The surface this nanobody covers, on a RelE/ParE family toxin from a type II toxin-antitoxin system, consists mainly of an N-terminal strand and the helices that follow it. It offers backbone groups for hydrogen bonding, aliphatic side chains for packing, and several charged residues.

Target sequence: MAEYHLEIGRSAERELENLEPRLGRRILASIETLASVPRPRQARKLVGSANSFRLRIGQYRVLYQVDDNTRIVTVVAIGHRRDIYR

Starting binder: EVQLVESGGGLVQPGGSLTLSCAASGFTFFLSVMAWYRQAPGKKRELVAYILGETNTHYMDSVKGRFTISRDNAKNSVYLQMNSLRAEDTAVYYCAKAKSLNRFRGDDNVAYWGQGTLVTVSS

Computed backbone of the complex, before any changes:
Amino acid sequence: MAEYHLEIGRSAERELENLEPRLGRRILASIETLASVPRPRQARKLVGSANSFRLRIGQYRVLYQVDDNTRIVTVVAIGHRRDIYR
Amino acid sequence: EVQLVESGGGLVQPGGSLTLSCAASGFTFFLSVMAWYRQAPGKKRELVAYILGETNTHYMDSVKGRFTISRDNAKNSVYLQMNSLRAEDTAVYYCAKAKSLNRFRGDDNVAYWGQGTLVTVSS
Repeated sequence: MAEYHLEIGRSAERELENLEPRLGRRILASIETLASVPRPRQARKLVGSANSFRLRIGQYRVLYQVDDNTRIVTVVAIGHRRDIYR
Repeated sequence: EVQLVESGGGLVQPGGSLTLSCAASGFTFFLSVMAWYRQAPGKKRELVAYILGETNTHYMDSVKGRFTISRDNAKNSVYLQMNSLRAEDTAVYYCAKAKSLNRFRGDDNVAYWGQGTLVTVSS
């Protein structure tokens, strides 16, 4: 099974840097699994997008995109669930 | 202050193995893309491998299957296990920290370099 390459965008990187280290490690570990399973059952496809998804990790949401041609998963944003509707 | 200190270089026979280590300090290590580069005499420095997190790795084609990059976030260290070494692997090997969590696409993405450790593969 071909594995995807993971990229983390600058916005998501800054969010991870601002988290408590243990929480940041937990979120990063969950994001890493997207390289093997880019569309896990708990991920939801975003309305109006062919390749954008939202993954729930505790109180946080991870927005990411999957490009099957290049086999790249890009994490675009990470935010607390209260902040995601802003 | 970011510091990257390589170790483990040396003289080894063709077909042999060597493990390089890089001790890192001065940044949030688990949240970093770490890489190994190498520079042979008379050649441009080239990316050998990089790692994002614990499992997302990339290798140049000529080392794929022979070299393994790994990290130990508890020890703030990154490693390069080199097996089946060849004469063309002779180079100074550099530990590098990326500017961002994007894929490496050239040394323009490197924020910090180590001082290098020499690997010589020779009969």

Numbering runs sequentially along each chain and follows no antibody scheme. Every structure and every effect on binding described here comes from computation, not experiment. Each mutant is made from, and compared with, the incumbent, the best design so far.

## L52M in CDR2

The modeled complex suggests that L52M loosens binding relative to the starting design. Binder L52 rests against target L6 and I8, whereas methionine keeps only L6. Losing I8 plausibly explains the drop, and leucine stays.

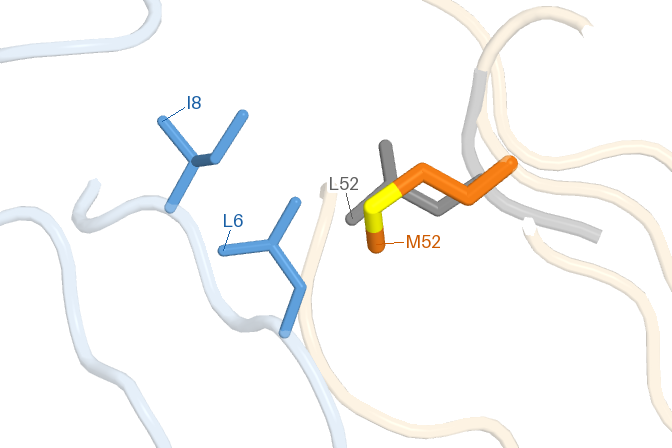
L52M, with the old side chain in gray, the new one in orange, and target L6 and I8 in blue. Only one of the repeated predictions is pictured each time, with dashes for its possible hydrogen bonds; the discussion ignores those that don't recur across predictions.

## L52I in CDR2

Should L52I be adopted, the target is predicted to be held far more weakly. No reliable pose emerges, so the new contacts are unknown. Isoleucine branches nearer the backbone than leucine, which may fit poorly beside target L6 and I8.

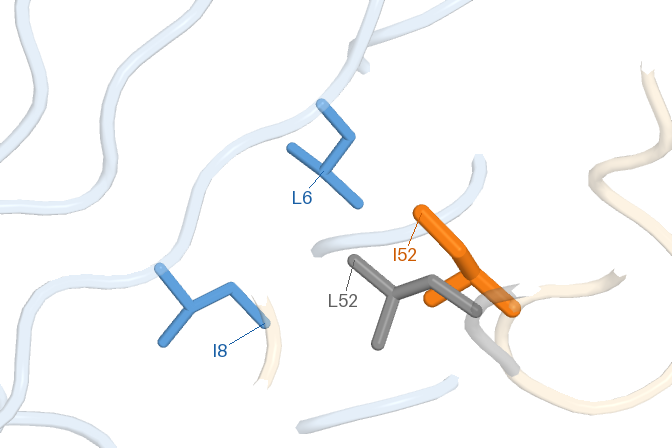
L52I beside target L6 and I8.

## S100D in CDR3

Note on S100D: predicted binding stays about level. Serine lies against target R10, while aspartate only grazes E13. Binder R103 gains contact with target H5, and binder L101 loses its backbone hydrogen bond to target E13. These changes may offset one another, and serine stays.

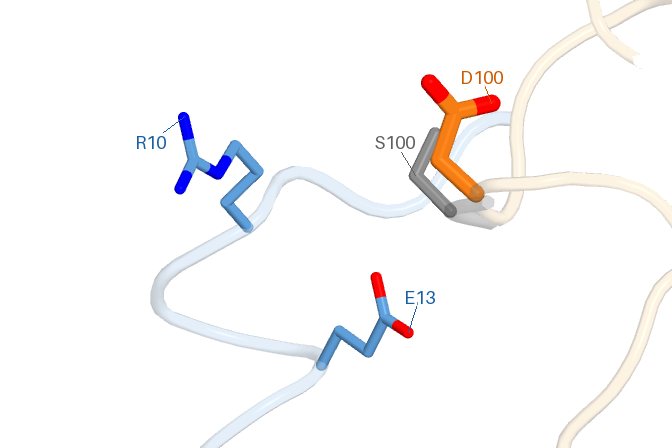
S100D with target R10 and E13.

## E54Y in CDR2

Modeling suggests that E54Y leaves binding essentially unchanged. Both residues hydrogen-bond to target E32 through their backbone, which may explain why so different a side chain is tolerated. The incumbent keeps glutamate.

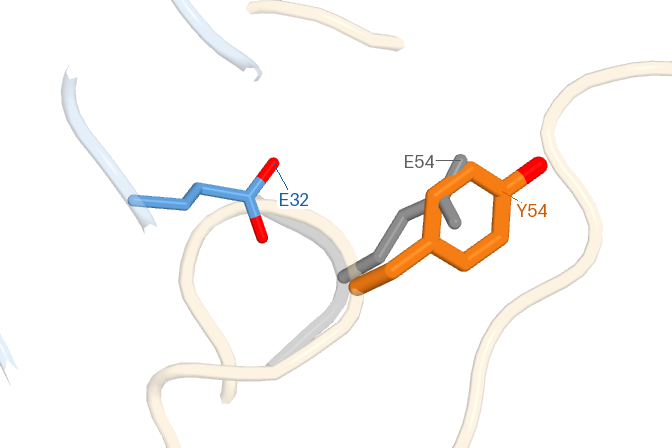
E54Y near target E32.

## K99R in CDR3

With K99R, the target is expected to be held about equally tightly. Lysine only skims target R10 and E13, and arginine skims E13 alone. Exchanging positive side chains at so marginal a contact appears to offer little, and lysine stays.

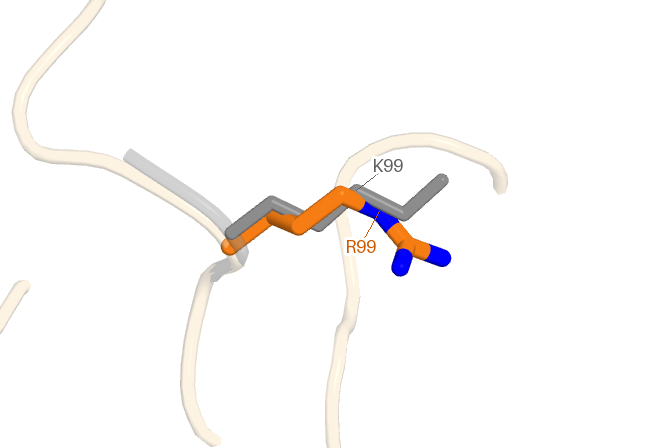
K99R, with no target residue close enough to be drawn.

## G53F in CDR2

For G53F, predicted binding falls steeply. Glycine sits just within reach of target L28 and E32, and the mutant cannot be placed with confidence. There may be no room for a ring, or the loop may need glycine's backbone freedom.

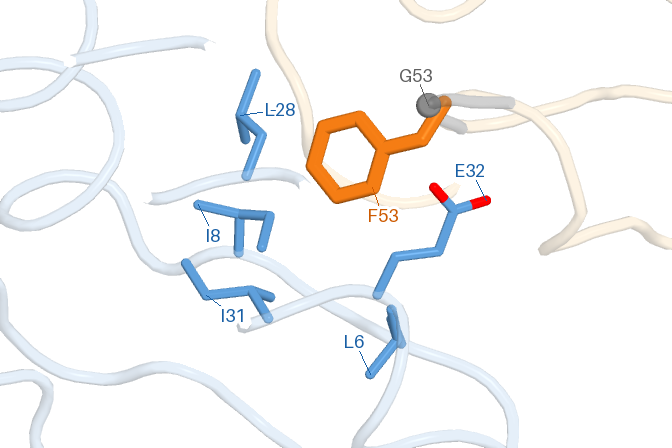
G53F among target L6, I8, L28, I31 and E32.

## N102R in CDR3

The modeled complex indicates that N102R tightens binding. Asparagine merely brushes target E7, I8 and G9, whereas arginine lies against E7 and forms a salt bridge with it. Its length and positive charge probably both help.

Elsewhere, binder Y50 gains a hydrogen bond to target H5 and the binder's R103 backbone gains one to target E7, although the L101 backbone loses its bond to target E13. This mutant becomes the incumbent.

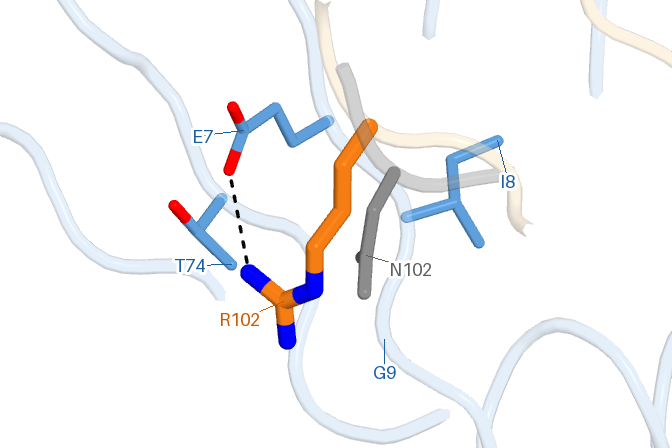
N102R with target E7, I8, G9 and T74.

## G53K in CDR2

Should G53K be adopted, a far weaker hold on the target is expected. Again there is no dependable pose. Flexible lysine fails as aromatic phenylalanine does, which suggests that the spot beside target L28 and E32 needs glycine's small size or its backbone angles.

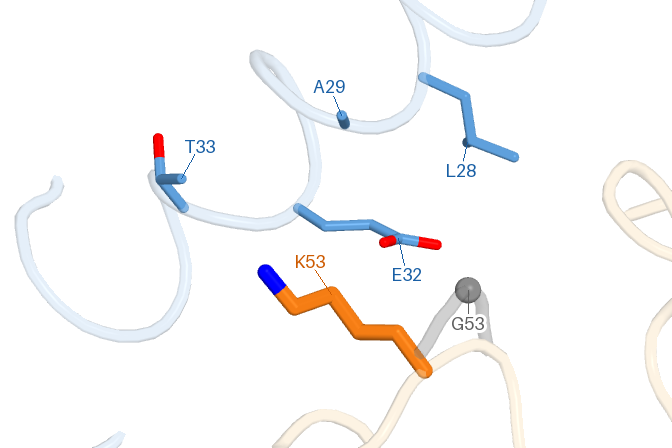
G53K near target L28, A29, E32 and T33.

## E54H in CDR2

Note on E54H: computed binding goes down. The backbone bond to target E32 survives, but binder Y50 loses its bond to target H5, and target E7 loses both the packing of binder R102 and the backbone bond from R103. Since tyrosine is tolerated here in the starting design, ring bulk alone is an unlikely cause, and the local contacts offer no explanation.

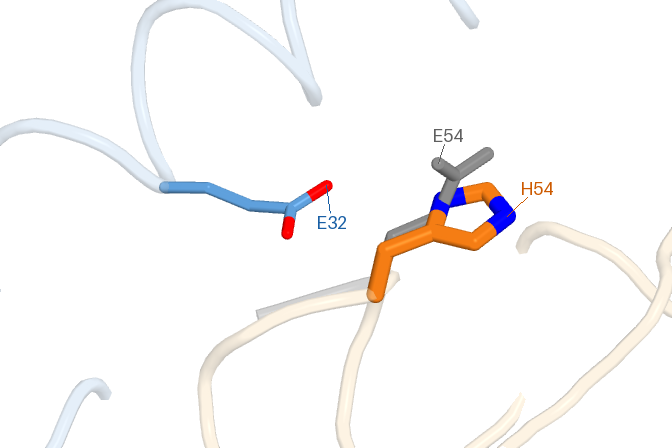
E54H beside target E32.

## L31Y in CDR1

The model suggests that L31Y greatly loosens binding. Tyrosine retains leucine's contacts with target L16 and E17, reaches G24, and hydrogen-bonds to the L16 backbone. However, binder F30 loses target G24, binder L52 loses target I8, and binder N56 loses its bond to the target's L6 backbone. The larger ring seems to win local contacts by unsettling the wider interface.

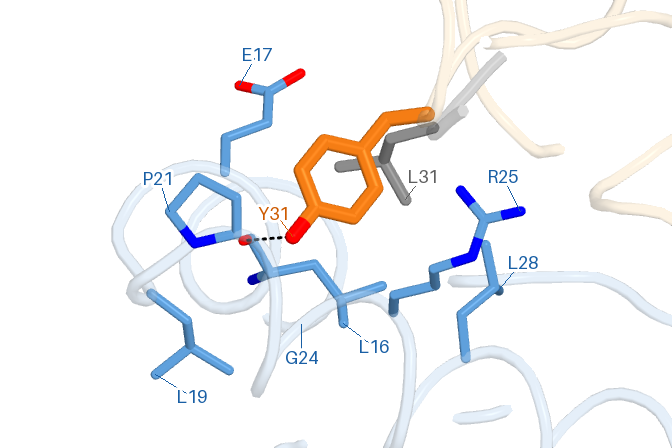
L31Y among target residues including L16, E17 and G24.

## H58D in CDR2

With H58D, the predicted hold on the target is about the same. Aspartate, like histidine, sits against target H5. The hydrogen bond from binder Y50 to target H5 and the salt bridge from binder R103 to target E7 disappear, so neither looks essential. Histidine stays.

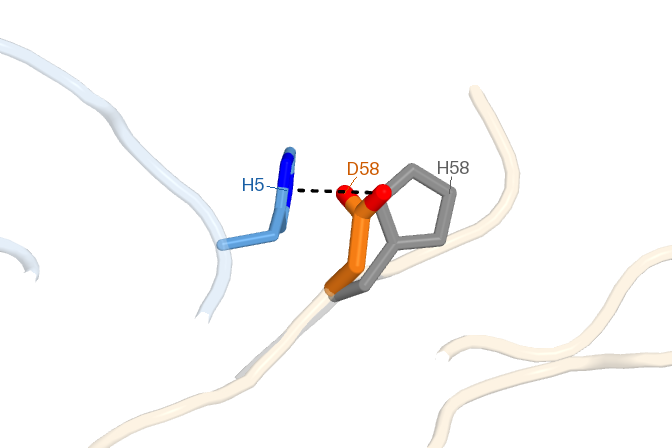
H58D next to target H5.

## T55V in CDR2

For T55V, predicted binding declines. Threonine hydrogen-bonds to target E32 through both backbone and side chain. Valine, similar in shape but lacking the hydroxyl, touches E32 and keeps only the backbone bond. The missing hydroxyl is a likely cause, though binder Y50 also loses its bond to target H5, and binder R102 its packing against target E7.

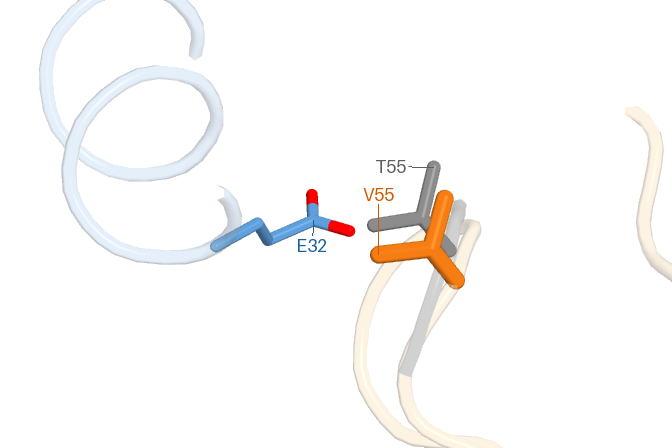
T55V with target E32.

## L52M in CDR2, alongside R102

The modeled complex suggests that L52M, made in the incumbent carrying R102, tightens binding. Methionine now keeps both of leucine's partners, target L6 and I8. Binder Y50 settles against target H5 and binder N56 bonds to the target's Y4 backbone, while binder R103 gives up its salt bridge to target E7.

This mutant becomes the incumbent. The same mutation is unfavorable without R102, so its value depends on the rest of the binder.

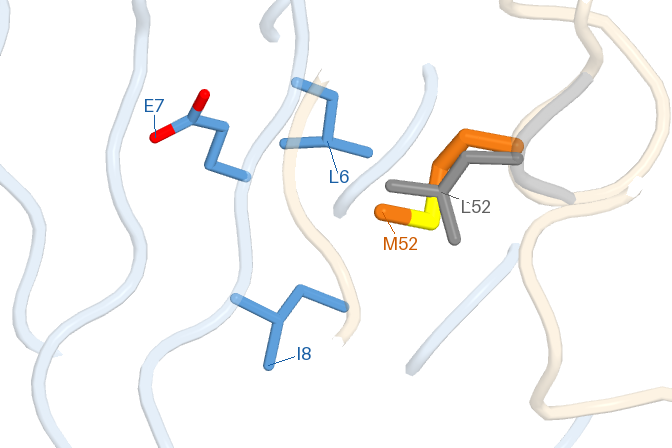
L52M beside target L6, E7 and I8.

## H58S in CDR2

Should H58S be adopted, the target is expected to be held much more weakly. Serine makes no stable contact to replace histidine's with target H5. Binder Y50 also stops packing there, and binder N56 loses its bonds to the backbone of target Y4 and L6, although binder R103 re-engages target E7. Given the earlier tolerance of aspartate, reaching H5 seems to matter more than having a ring.

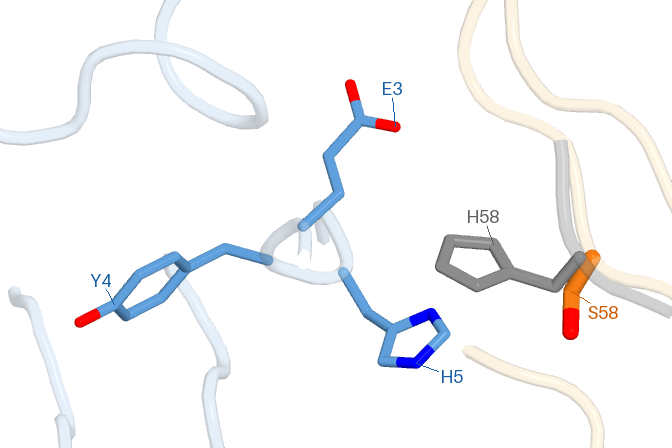
H58S near target E3, Y4 and H5.

## F30W in CDR1

Note on F30W: predicted binding goes up. Tryptophan keeps phenylalanine's contacts with target G24, R25 and L28 and extends to L16. The broader ring probably covers more of this helical patch without disturbing other contacts. The mutation is carried into the new incumbent.

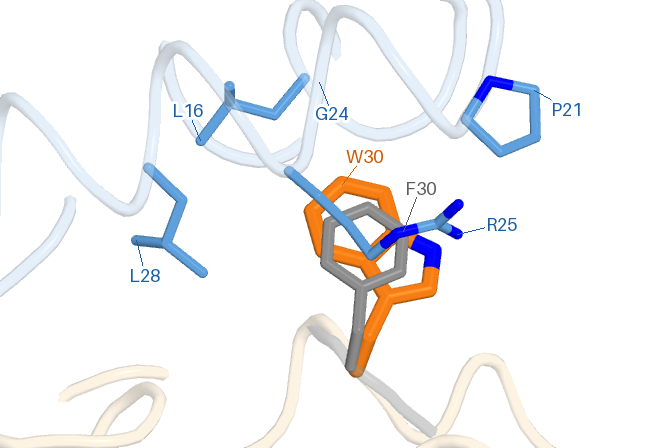
F30W among target L16, P21, G24, R25 and L28.

## L101V in CDR3

Modeling indicates that L101V loosens binding. Both residues pair backbone to backbone with target I8 and lie against I8 and E13, but the mutant loses the salt bridge between binder R102 and target E7. The shorter, beta-branched valine may shift the loop enough to misplace its neighbor.

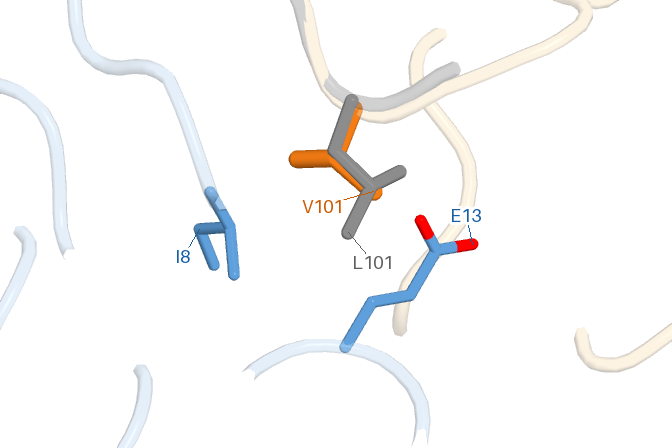
L101V with target I8 and E13.

## M52Y in CDR2

With M52Y, the computed hold on the target is far weaker. Tyrosine still contacts target L6 and I8 and adds a hydrogen bond to the I8 backbone, while binder R103 regains its salt bridge to target E7. Yet binder Y50 no longer packs against target H5, and binder N56 loses its bonds to target E3 and Y4. The rigid ring may displace CDR2 from the strand.

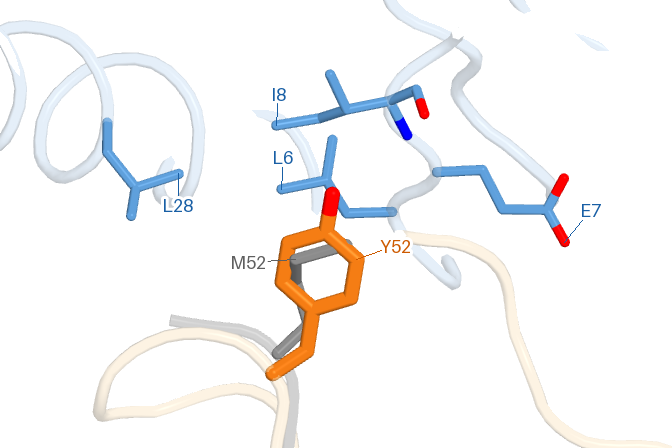
M52Y beside target L6, E7, I8 and L28.

## What the target asks of a binder

The best design carries F30W, L52M and N102R. It is predicted to bind far better than the start, and its interface is modeled with confidence.

Final binder: EVQLVESGGGLVQPGGSLTLSCAASGFTFWLSVMAWYRQAPGKKRELVAYIMGETNTHYMDSVKGRFTISRDNAKNSVYLQMNSLRAEDTAVYYCAKAKSLRRFRGDDNVAYWGQGTLVTVSS

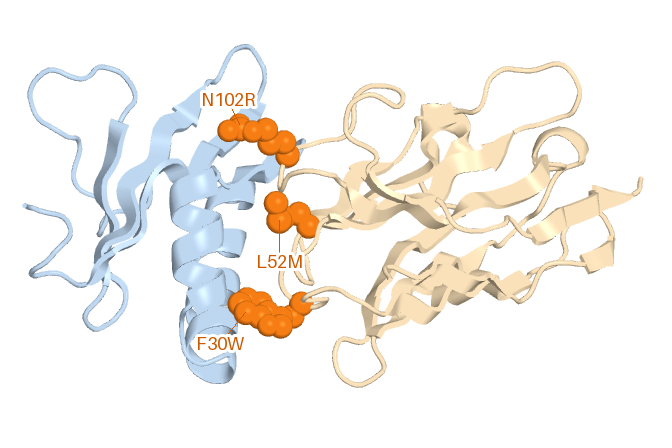
The final complex, with the target in pale blue, the binder in pale orange, and side chains that differ from the start as orange spheres.

On the target's helices, the predictions favor a broad aromatic at binder position 30, leucine at 31, and threonine at 55 to offer a hydroxyl to target E32. Along the strand, they favor a flexible hydrophobic side chain at binder position 52 against target L6 and I8, preferably methionine once arginine at 102 pairs with target E7. Binder L101 and N56 supply hydrogen bonds to the strand's backbone, and position 58 needs enough reach to meet target H5.

The predictions disfavor replacing binder G53, and they penalize tyrosine at 31 or 52, isoleucine at 52, histidine at 54, valine at 55 or 101, and serine at 58. The mutations tried at 99 and 100 matter little. Above all, they favor side chains that add contact while leaving the CDR2 hydrogen bonds to the strand's backbone intact.